Mutations in a minibinder against a putative pterin-4-alpha-carbinolamine dehydratase

The binder covered a surface of the putative pterin-4-alpha-carbinolamine dehydratase from Rhizobium etli where a largely hydrophobic helix face lay beside the edge of a beta sheet, with polar and charged residues around the rim. All structures were models, and computation alone decided whether a mutation strengthened binding, weakened it or left it unchanged.

Target sequence: MKSERLERTAVEAELAGLAGWALNDAASSISKTFKFSNFIEAFGFMTEAAITAEKLNHHPEWFNVYSRVDVTLNTHDAGGLTELDFKLARAMEKAAARRLR

Starting binder, 70 residues: SEEEKIERASLLTYHLAPLAYPSMKNPRITYKREKYKDEDDDGEEDDVLRFTVEAKDGKKVARMELIFKL

Predicted structure:
Amino acid sequence: MKSERLERTAVEAELAGLAGWALNDAASSISKTFKFSNFIEAFGFMTEAAITAEKLNHHPEWFNVYSRVDVTLNTHDAGGLTELDFKLARAMEKAAARRLR
Amino acid sequence: SEEEKIERASLLTYHLAPLAYPSMKNPRITYKREKYKDEDDDGEEDDVLRFTVEAKDGKKVARMELIFKL
């Protein structure tokens, strides 16, 4: 069963449970910048997140420069945000938390 | 050397790309040399290698970019 696009109120509810994620003007994507101590930690974060993204069959658009990773999540098939975007965001938060201490 | 840095950046990118997109066939990986400066940084621009990984499967789109300093 495919994930359906969330209505704006559901998106706002999901976003309230996440710190530091920004909704774009169209409410069709969320984004966050993760800053790590160094490239090794950033690359380790991306490696863990990539494995989770593959398990979910849901993949981010992301950009790594040195110790920073900029992430944007959306569900292209739905034309917006779905539960998968938020599931991946929560997994990314866990991966980052293990490396940001 | 610059050649060694390009090889290392390629190995890292080709390692990560299959982990991120194994269910998508034939991701497109390209790179180019360019200058990079963080918007908040008042230092000199870096010479960098920008790798771009793109994959499509129907309407599903995945994109990753990696910047490596030369």

The binder's helix rested against target Phe39, Phe43 and Met46, while its third strand paired with the target's sheet through backbone hydrogen bonds to Trp62 and Asn64. Each trial mutated the working design, meaning the best binder so far, and was compared with it.

Trial 1. Binder glutamate 44, a loop residue with no lasting target contact, was changed to aspartate. Predicted affinity stayed about the same, and the mutation was not kept. The aspartate also stayed clear of the target, so shortening this side chain while preserving its charge probably mattered little, although a few contacts shifted elsewhere.

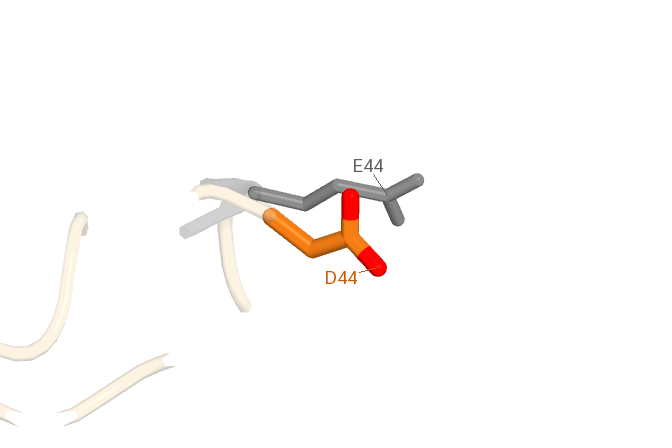
Glutamate 44 to aspartate, with the old side chain gray and the new one orange; target residues, blue in close-ups, were too distant to draw. Only one of the repeated predictions is pictured each time, with dashes for its possible hydrogen bonds; only those that persist from model to model count as bonds in the text.

Trial 2. Glutamate 7 was mutated to leucine, alanine 62 to serine and leucine 66 to glutamine. Binder Glu7, in the helix, had no regular partner on the target; on the third strand, Ala62 lay against target His59, and Leu66 against target Met46 and Asn64. Predicted affinity was higher, and this became the working design. Gln66 hydrogen-bonded to target Asn64, Ser62 grazed target His59 and Pro60, and Leu7 remained outside the interface. Pairing one amide with another may have helped, but no mutation was tested alone.

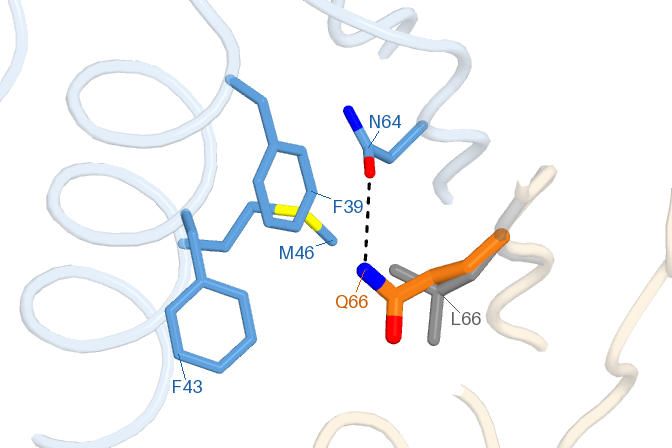
Leucine 66 to glutamine, with target Phe39, Phe43, Met46 and Asn64.

Trial 3. This trial changed histidine 15 to leucine, proline 22 to glycine and glutamine 66 to asparagine. His15 in the binder's helix had touched target Phe43, Pro22 in the following loop had touched target Glu54, and Gln66 had bonded to target Asn64. The set was dropped because predicted affinity was lower. The binder shifted position: Leu15 still met target Phe43, the Gly22 backbone bonded to target Glu54, and Asn66 lay against target Tyr66. The shorter amide may have been unable to reach its former partner, and binder Arg63 also lost its backbone pairing with target Trp62.

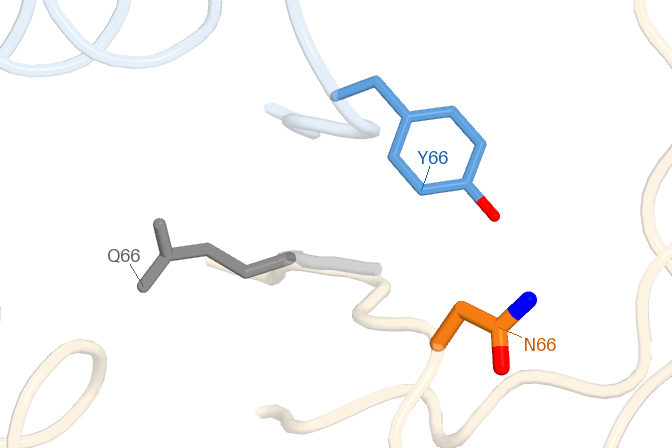
Glutamine 66 to asparagine near target Tyr66, with the old binder overlaid on the new pose.

Trial 4. On the third strand, arginine 63 went to isoleucine, glutamate 65 to serine and glutamine 66 to aspartate. These residues had supplied hydrogen bonds to target Trp62 and Asn64, and Glu65 had also leaned on target Phe63. Predicted affinity was far lower, so the working design stood. The binder could not be placed reliably, leaving no new contacts to interpret. Serine and aspartate are relatively poor strand formers, which might have undermined the pairing.

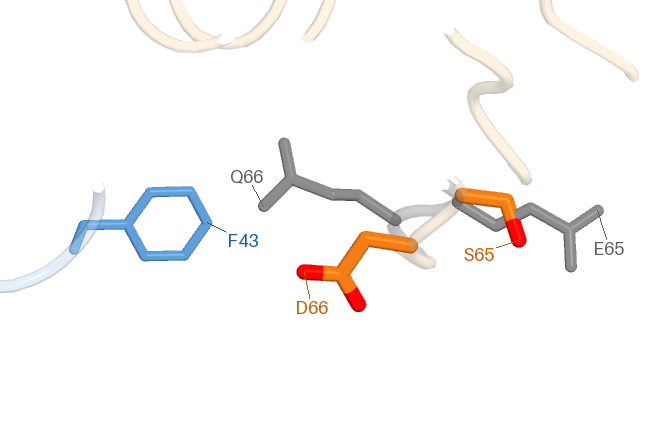
Glutamate 65 to serine and glutamine 66 to aspartate, with target Phe43 and the old binder overlaid on the new pose.

Trial 5. The same strand received methionine 64 to phenylalanine, glutamate 65 to isoleucine and isoleucine 67 to tyrosine. Binder Met64 had nestled against target Met46 and Trp62. Glu65 and Ile67 had paired with the target's backbone and touched its Phe63, with Ile67 also reaching its Val65. The variant had far lower predicted affinity and was discarded. Its position on the target was too uncertain for contacts to explain the loss, though the added rings may have been too bulky.

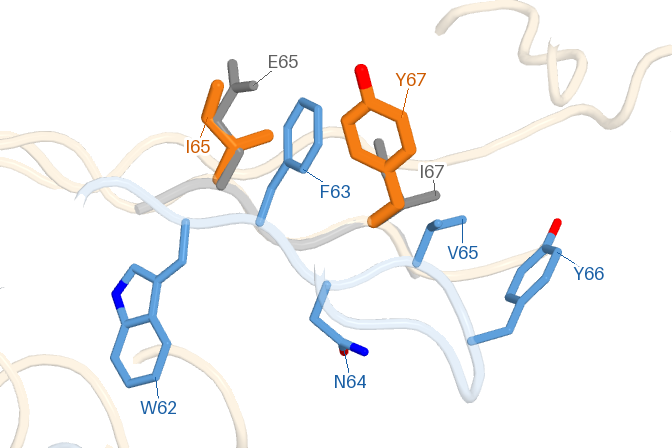
Glutamate 65 to isoleucine and isoleucine 67 to tyrosine, with target Trp62 through Tyr66.

Trial 6. Proline 22, which rested on target Glu54, was mutated to arginine. Predicted affinity rose, and Arg22 joined the working design. Its backbone hydrogen-bonded to target Glu54, and binder Ile67 gained contact with target Tyr66. Proline lacks a backbone NH, so supplying one was a likely benefit, perhaps aided by a positive charge near the glutamate. Glycine had made such a bond in trial 3, where it did not rescue that combination.

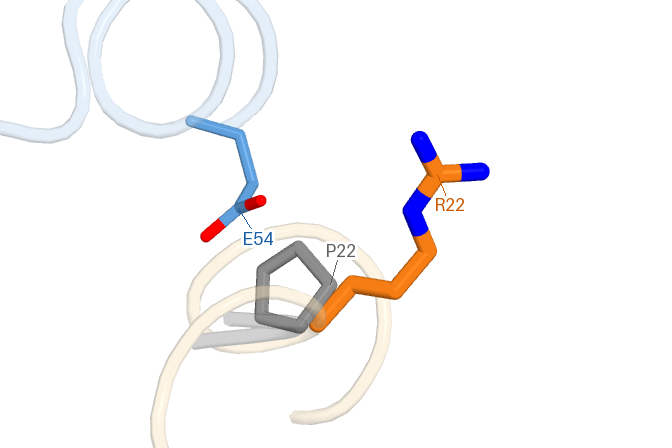
Proline 22 to arginine, with target Glu54.

Trial 7. Serine 23 was changed to asparagine. From the binder's loop, the serine had hydrogen-bonded to target Glu54 and Asn57. The result was lower predicted affinity, and serine was retained. Asn23 bonded to and pressed against target Glu54 but no longer bonded to Asn57, suggesting that bridging these residues was worth more than closer engagement of the glutamate alone.

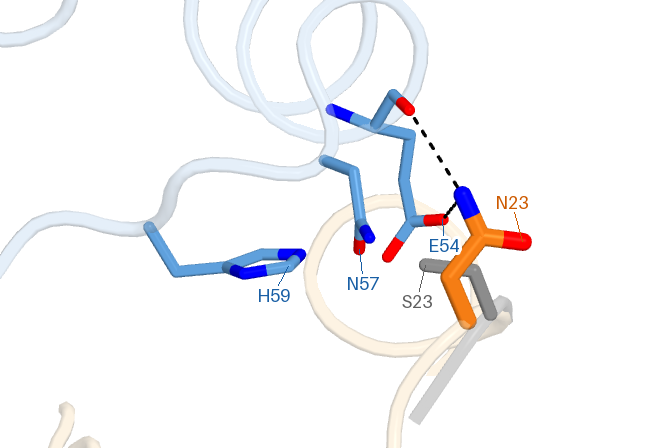
Serine 23 to asparagine, with target Glu54, Asn57 and His59.

Trial 8. Arginine 22 was returned to proline, serine 62 to alanine and glutamine 66 to leucine. In the working design they had hydrogen-bonded to the target at Glu54, the Pro60 backbone and Asn64, respectively. Predicted affinity fell, and the reversions were not adopted. Pro22 rested on target Glu54, while Ala62 and Leu66 only brushed target His59 and Asn64. Binder Ser23 also lost its bonds to Glu54. The missing hydrogen bonds plausibly explained the decline, though their shares could not be separated.

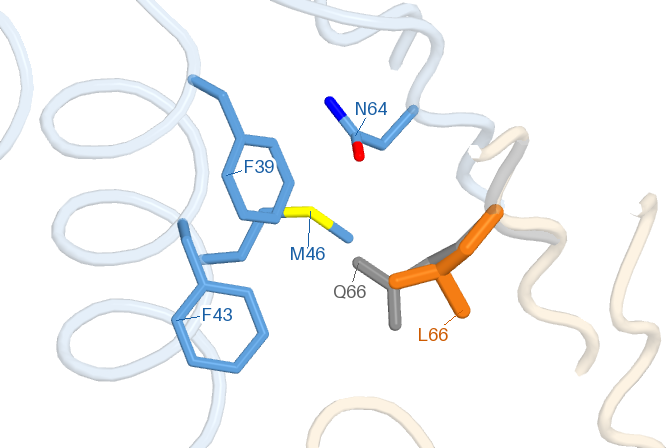
Glutamine 66 to leucine, with target Phe39, Phe43, Met46 and Asn64.

Trial 9. The mutations were serine 1 to glycine at the binder's N terminus, proline 18 to tyrosine in its helix and threonine 30 to serine in its first strand. None of the old residues touched the target consistently. Predicted affinity was far higher, and all three were carried forward. The new residues made no lasting contact either, so direct interactions did not explain the gain. Binder Leu16 did newly reach target Thr47. Removing a proline might have let the helix settle better, but that mutation was not isolated.

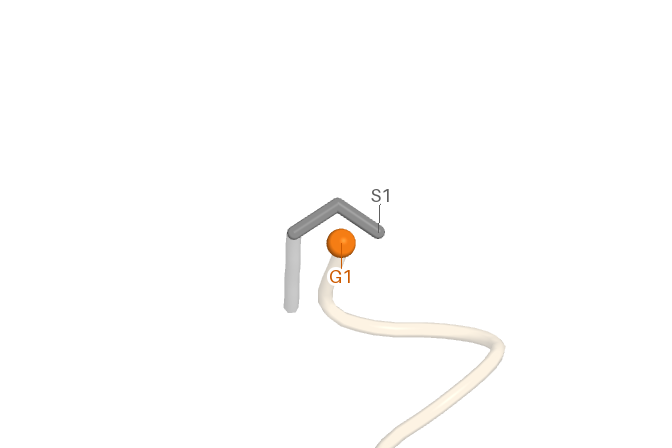
Serine 1 to glycine, with no target residue near enough to draw.

Trial 10. Leucine 19 was mutated to tyrosine, aspartate 38 to glutamine and methionine 64 to tyrosine. The binder's helical Leu19 had touched target Ile51, its loop residue Asp38 had formed a salt bridge with target Arg68, and Met64 had met target Met46 and Trp62. With predicted affinity far lower, the set was rejected. The tyrosines kept the same partners, but Gln38 only skimmed target Tyr66 and Arg68. Hydrogen bonds from binder Tyr21 to target Trp62 and from binder Arg63 to target Glu61 disappeared. Both crowding by the rings and loss of the salt bridge could have contributed.

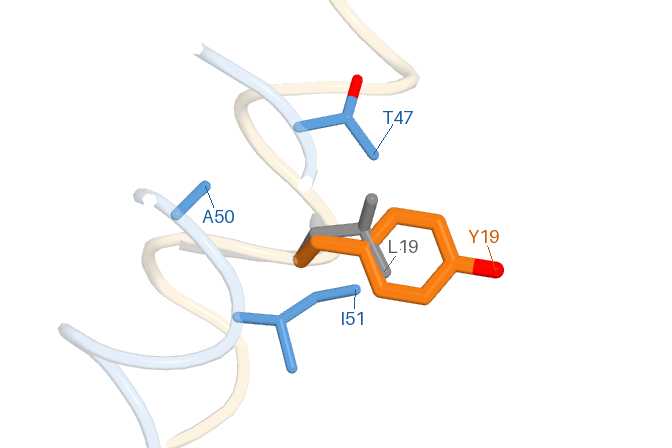
Leucine 19 to tyrosine, with target Thr47, Ala50 and Ile51.

Trial 11. Leucine 12 went to arginine, serine 23 to glycine and valine 61 to proline. Leu12 in the binder's helix had covered target Phe39 and Phe43, Ser23 had bridged target Glu54 and Asn57, and Val61 on the third strand had touched target His76. Predicted affinity dropped steeply, and none was kept. Arg12 and Pro61 had the same neighbours as before, while Gly23 retained only the backbone bond to target Glu54. Possible costs included a charge on a hydrophobic patch, the missing hydroxyl and a proline distorting the strand.

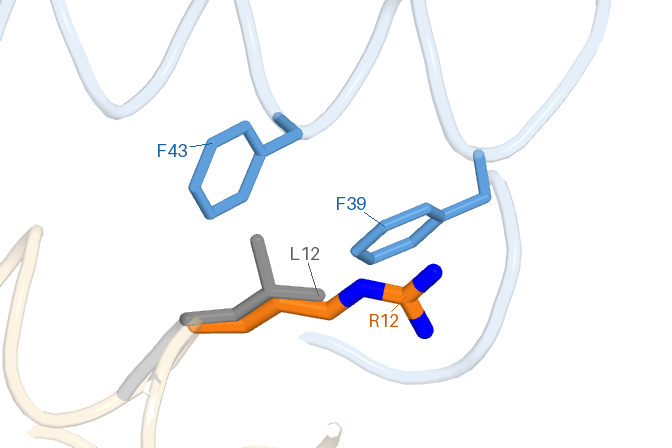
Leucine 12 to arginine, with target Phe39 and Phe43.

Trial 12. Alanine 20, near the end of the binder's helix, was changed to lysine. It had sat against target Ala50, with its backbone bonded to target His59. This single mutation gave far lower predicted affinity and was set aside. Lys20 kept those contacts and added others with target Pro60 and Trp62, yet binder Leu19, Tyr21 and Val61 lost interactions with target Ile51, Trp62 and His76, respectively. The long, charged side chain probably wedged into a space suited to a methyl group and displaced its neighbours.

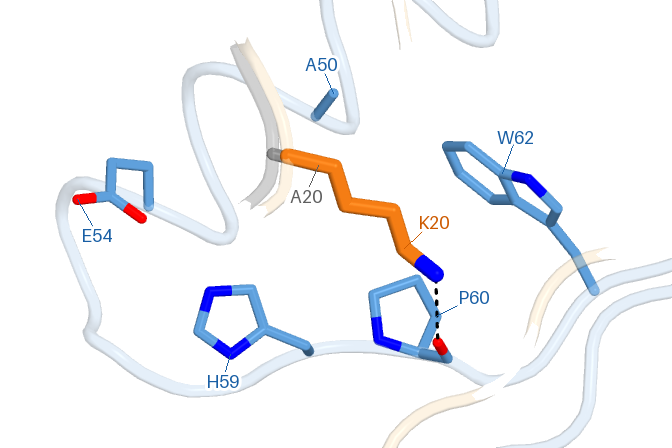
Alanine 20 to lysine, with target Ala50, Glu54, His59, Pro60 and Trp62.

Trial 13. Histidine 15, which lay against target Phe43, was mutated to valine. Predicted affinity was essentially unchanged, and the working design kept histidine. Val15 had no persistent target contact, and binder Ser23 lost a bond to target Glu54. The histidine's contact therefore seemed to contribute little.

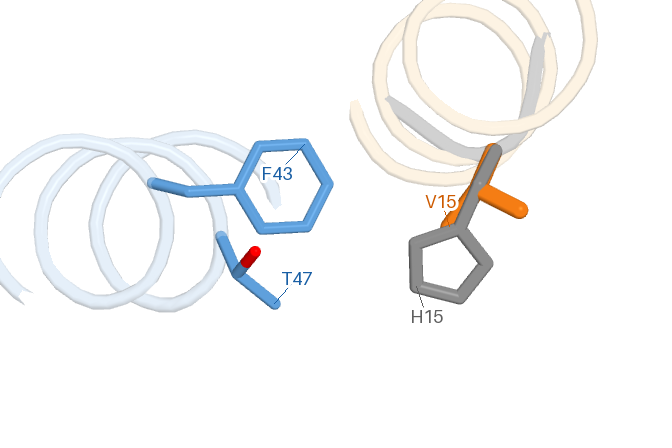
Histidine 15 to valine, with target Phe43 and Thr47.

Trial 14. Leucine 16 was changed to methionine, alanine 20 to glutamine and isoleucine 67 to threonine. Leu16 had touched target Phe43, Met46 and Thr47; Ala20, target Ala50 and His59; and Ile67, target Phe63 through Tyr66. Predicted affinity came out far lower, and the working design was left as it was. Met16 preserved the leucine's contacts. Gln20 hydrogen-bonded to target Trp62 while binder Tyr21 lost its own bond there, and Thr67 kept its backbone pairing but gave up target Phe63 and Tyr66. As with lysine, crowding at binder position 20 was a likely cause, perhaps compounded by reduced hydrophobic cover at 67.

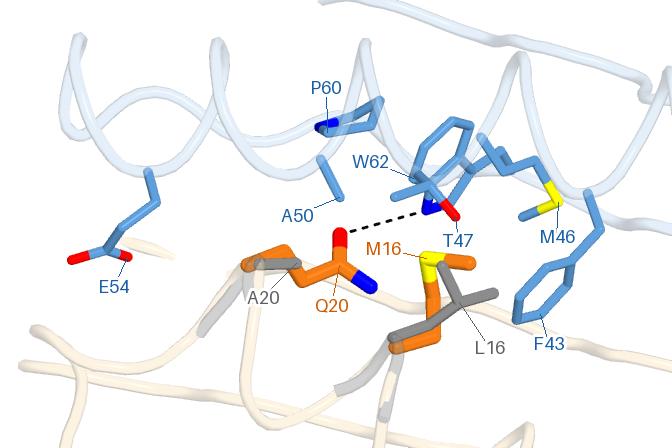
Leucine 16 to methionine and alanine 20 to glutamine, with target residues including Phe43, Met46, Ala50 and Trp62.

The best design was the one from trial 9, with far higher predicted affinity than the start and a confidently modelled interface. It differed from the starting binder in carrying Gly1, Leu7, Tyr18, Arg22, Ser30, Ser62 and Gln66.

Final binder: GEEEKILRASLLTYHLAYLAYRSMKNPRISYKREKYKDEDDDGEEDDVLRFTVEAKDGKKVSRMEQIFKL

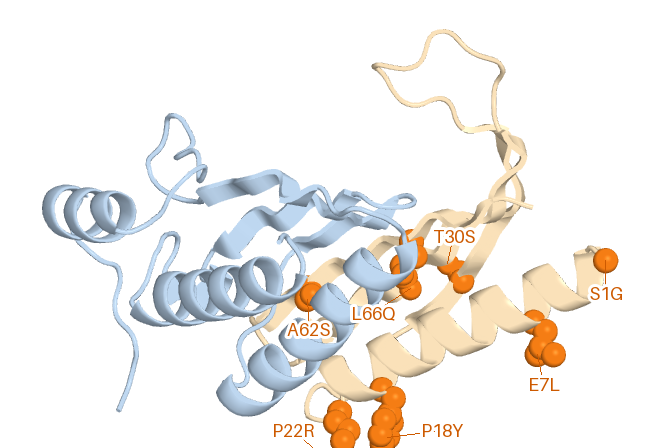
The final complex, with the target pale blue, the binder pale orange and side chains that differ from the start as orange spheres.

The predictions favored a binder helix with aliphatic side chains at 12, 16 and 19 against the target's hydrophobic face, a small alanine at 20, and Tyr21 free to bond to target Trp62. Binder position 15 tolerated valine, and the favored helix had no proline at 18, although that change came with others. In the next loop, they favored arginine over proline at 22 beside target Glu54, and a serine at 23 that reached both target Glu54 and Asn57.

Along the binder's third strand, the predictions favored intact backbone pairing with target Trp62 and Asn64, hydrophobic Met64 and Ile67, and polar Ser62 and Gln66. They disfavored long side chains at binder position 20, even when these added contacts. On the weaker evidence of combined mutations, they also argued against a charge at 12, aromatic rings at 19, 64 or 67, loss of the acid at 38, and proline at 61 or short polar residues at 65 to 67.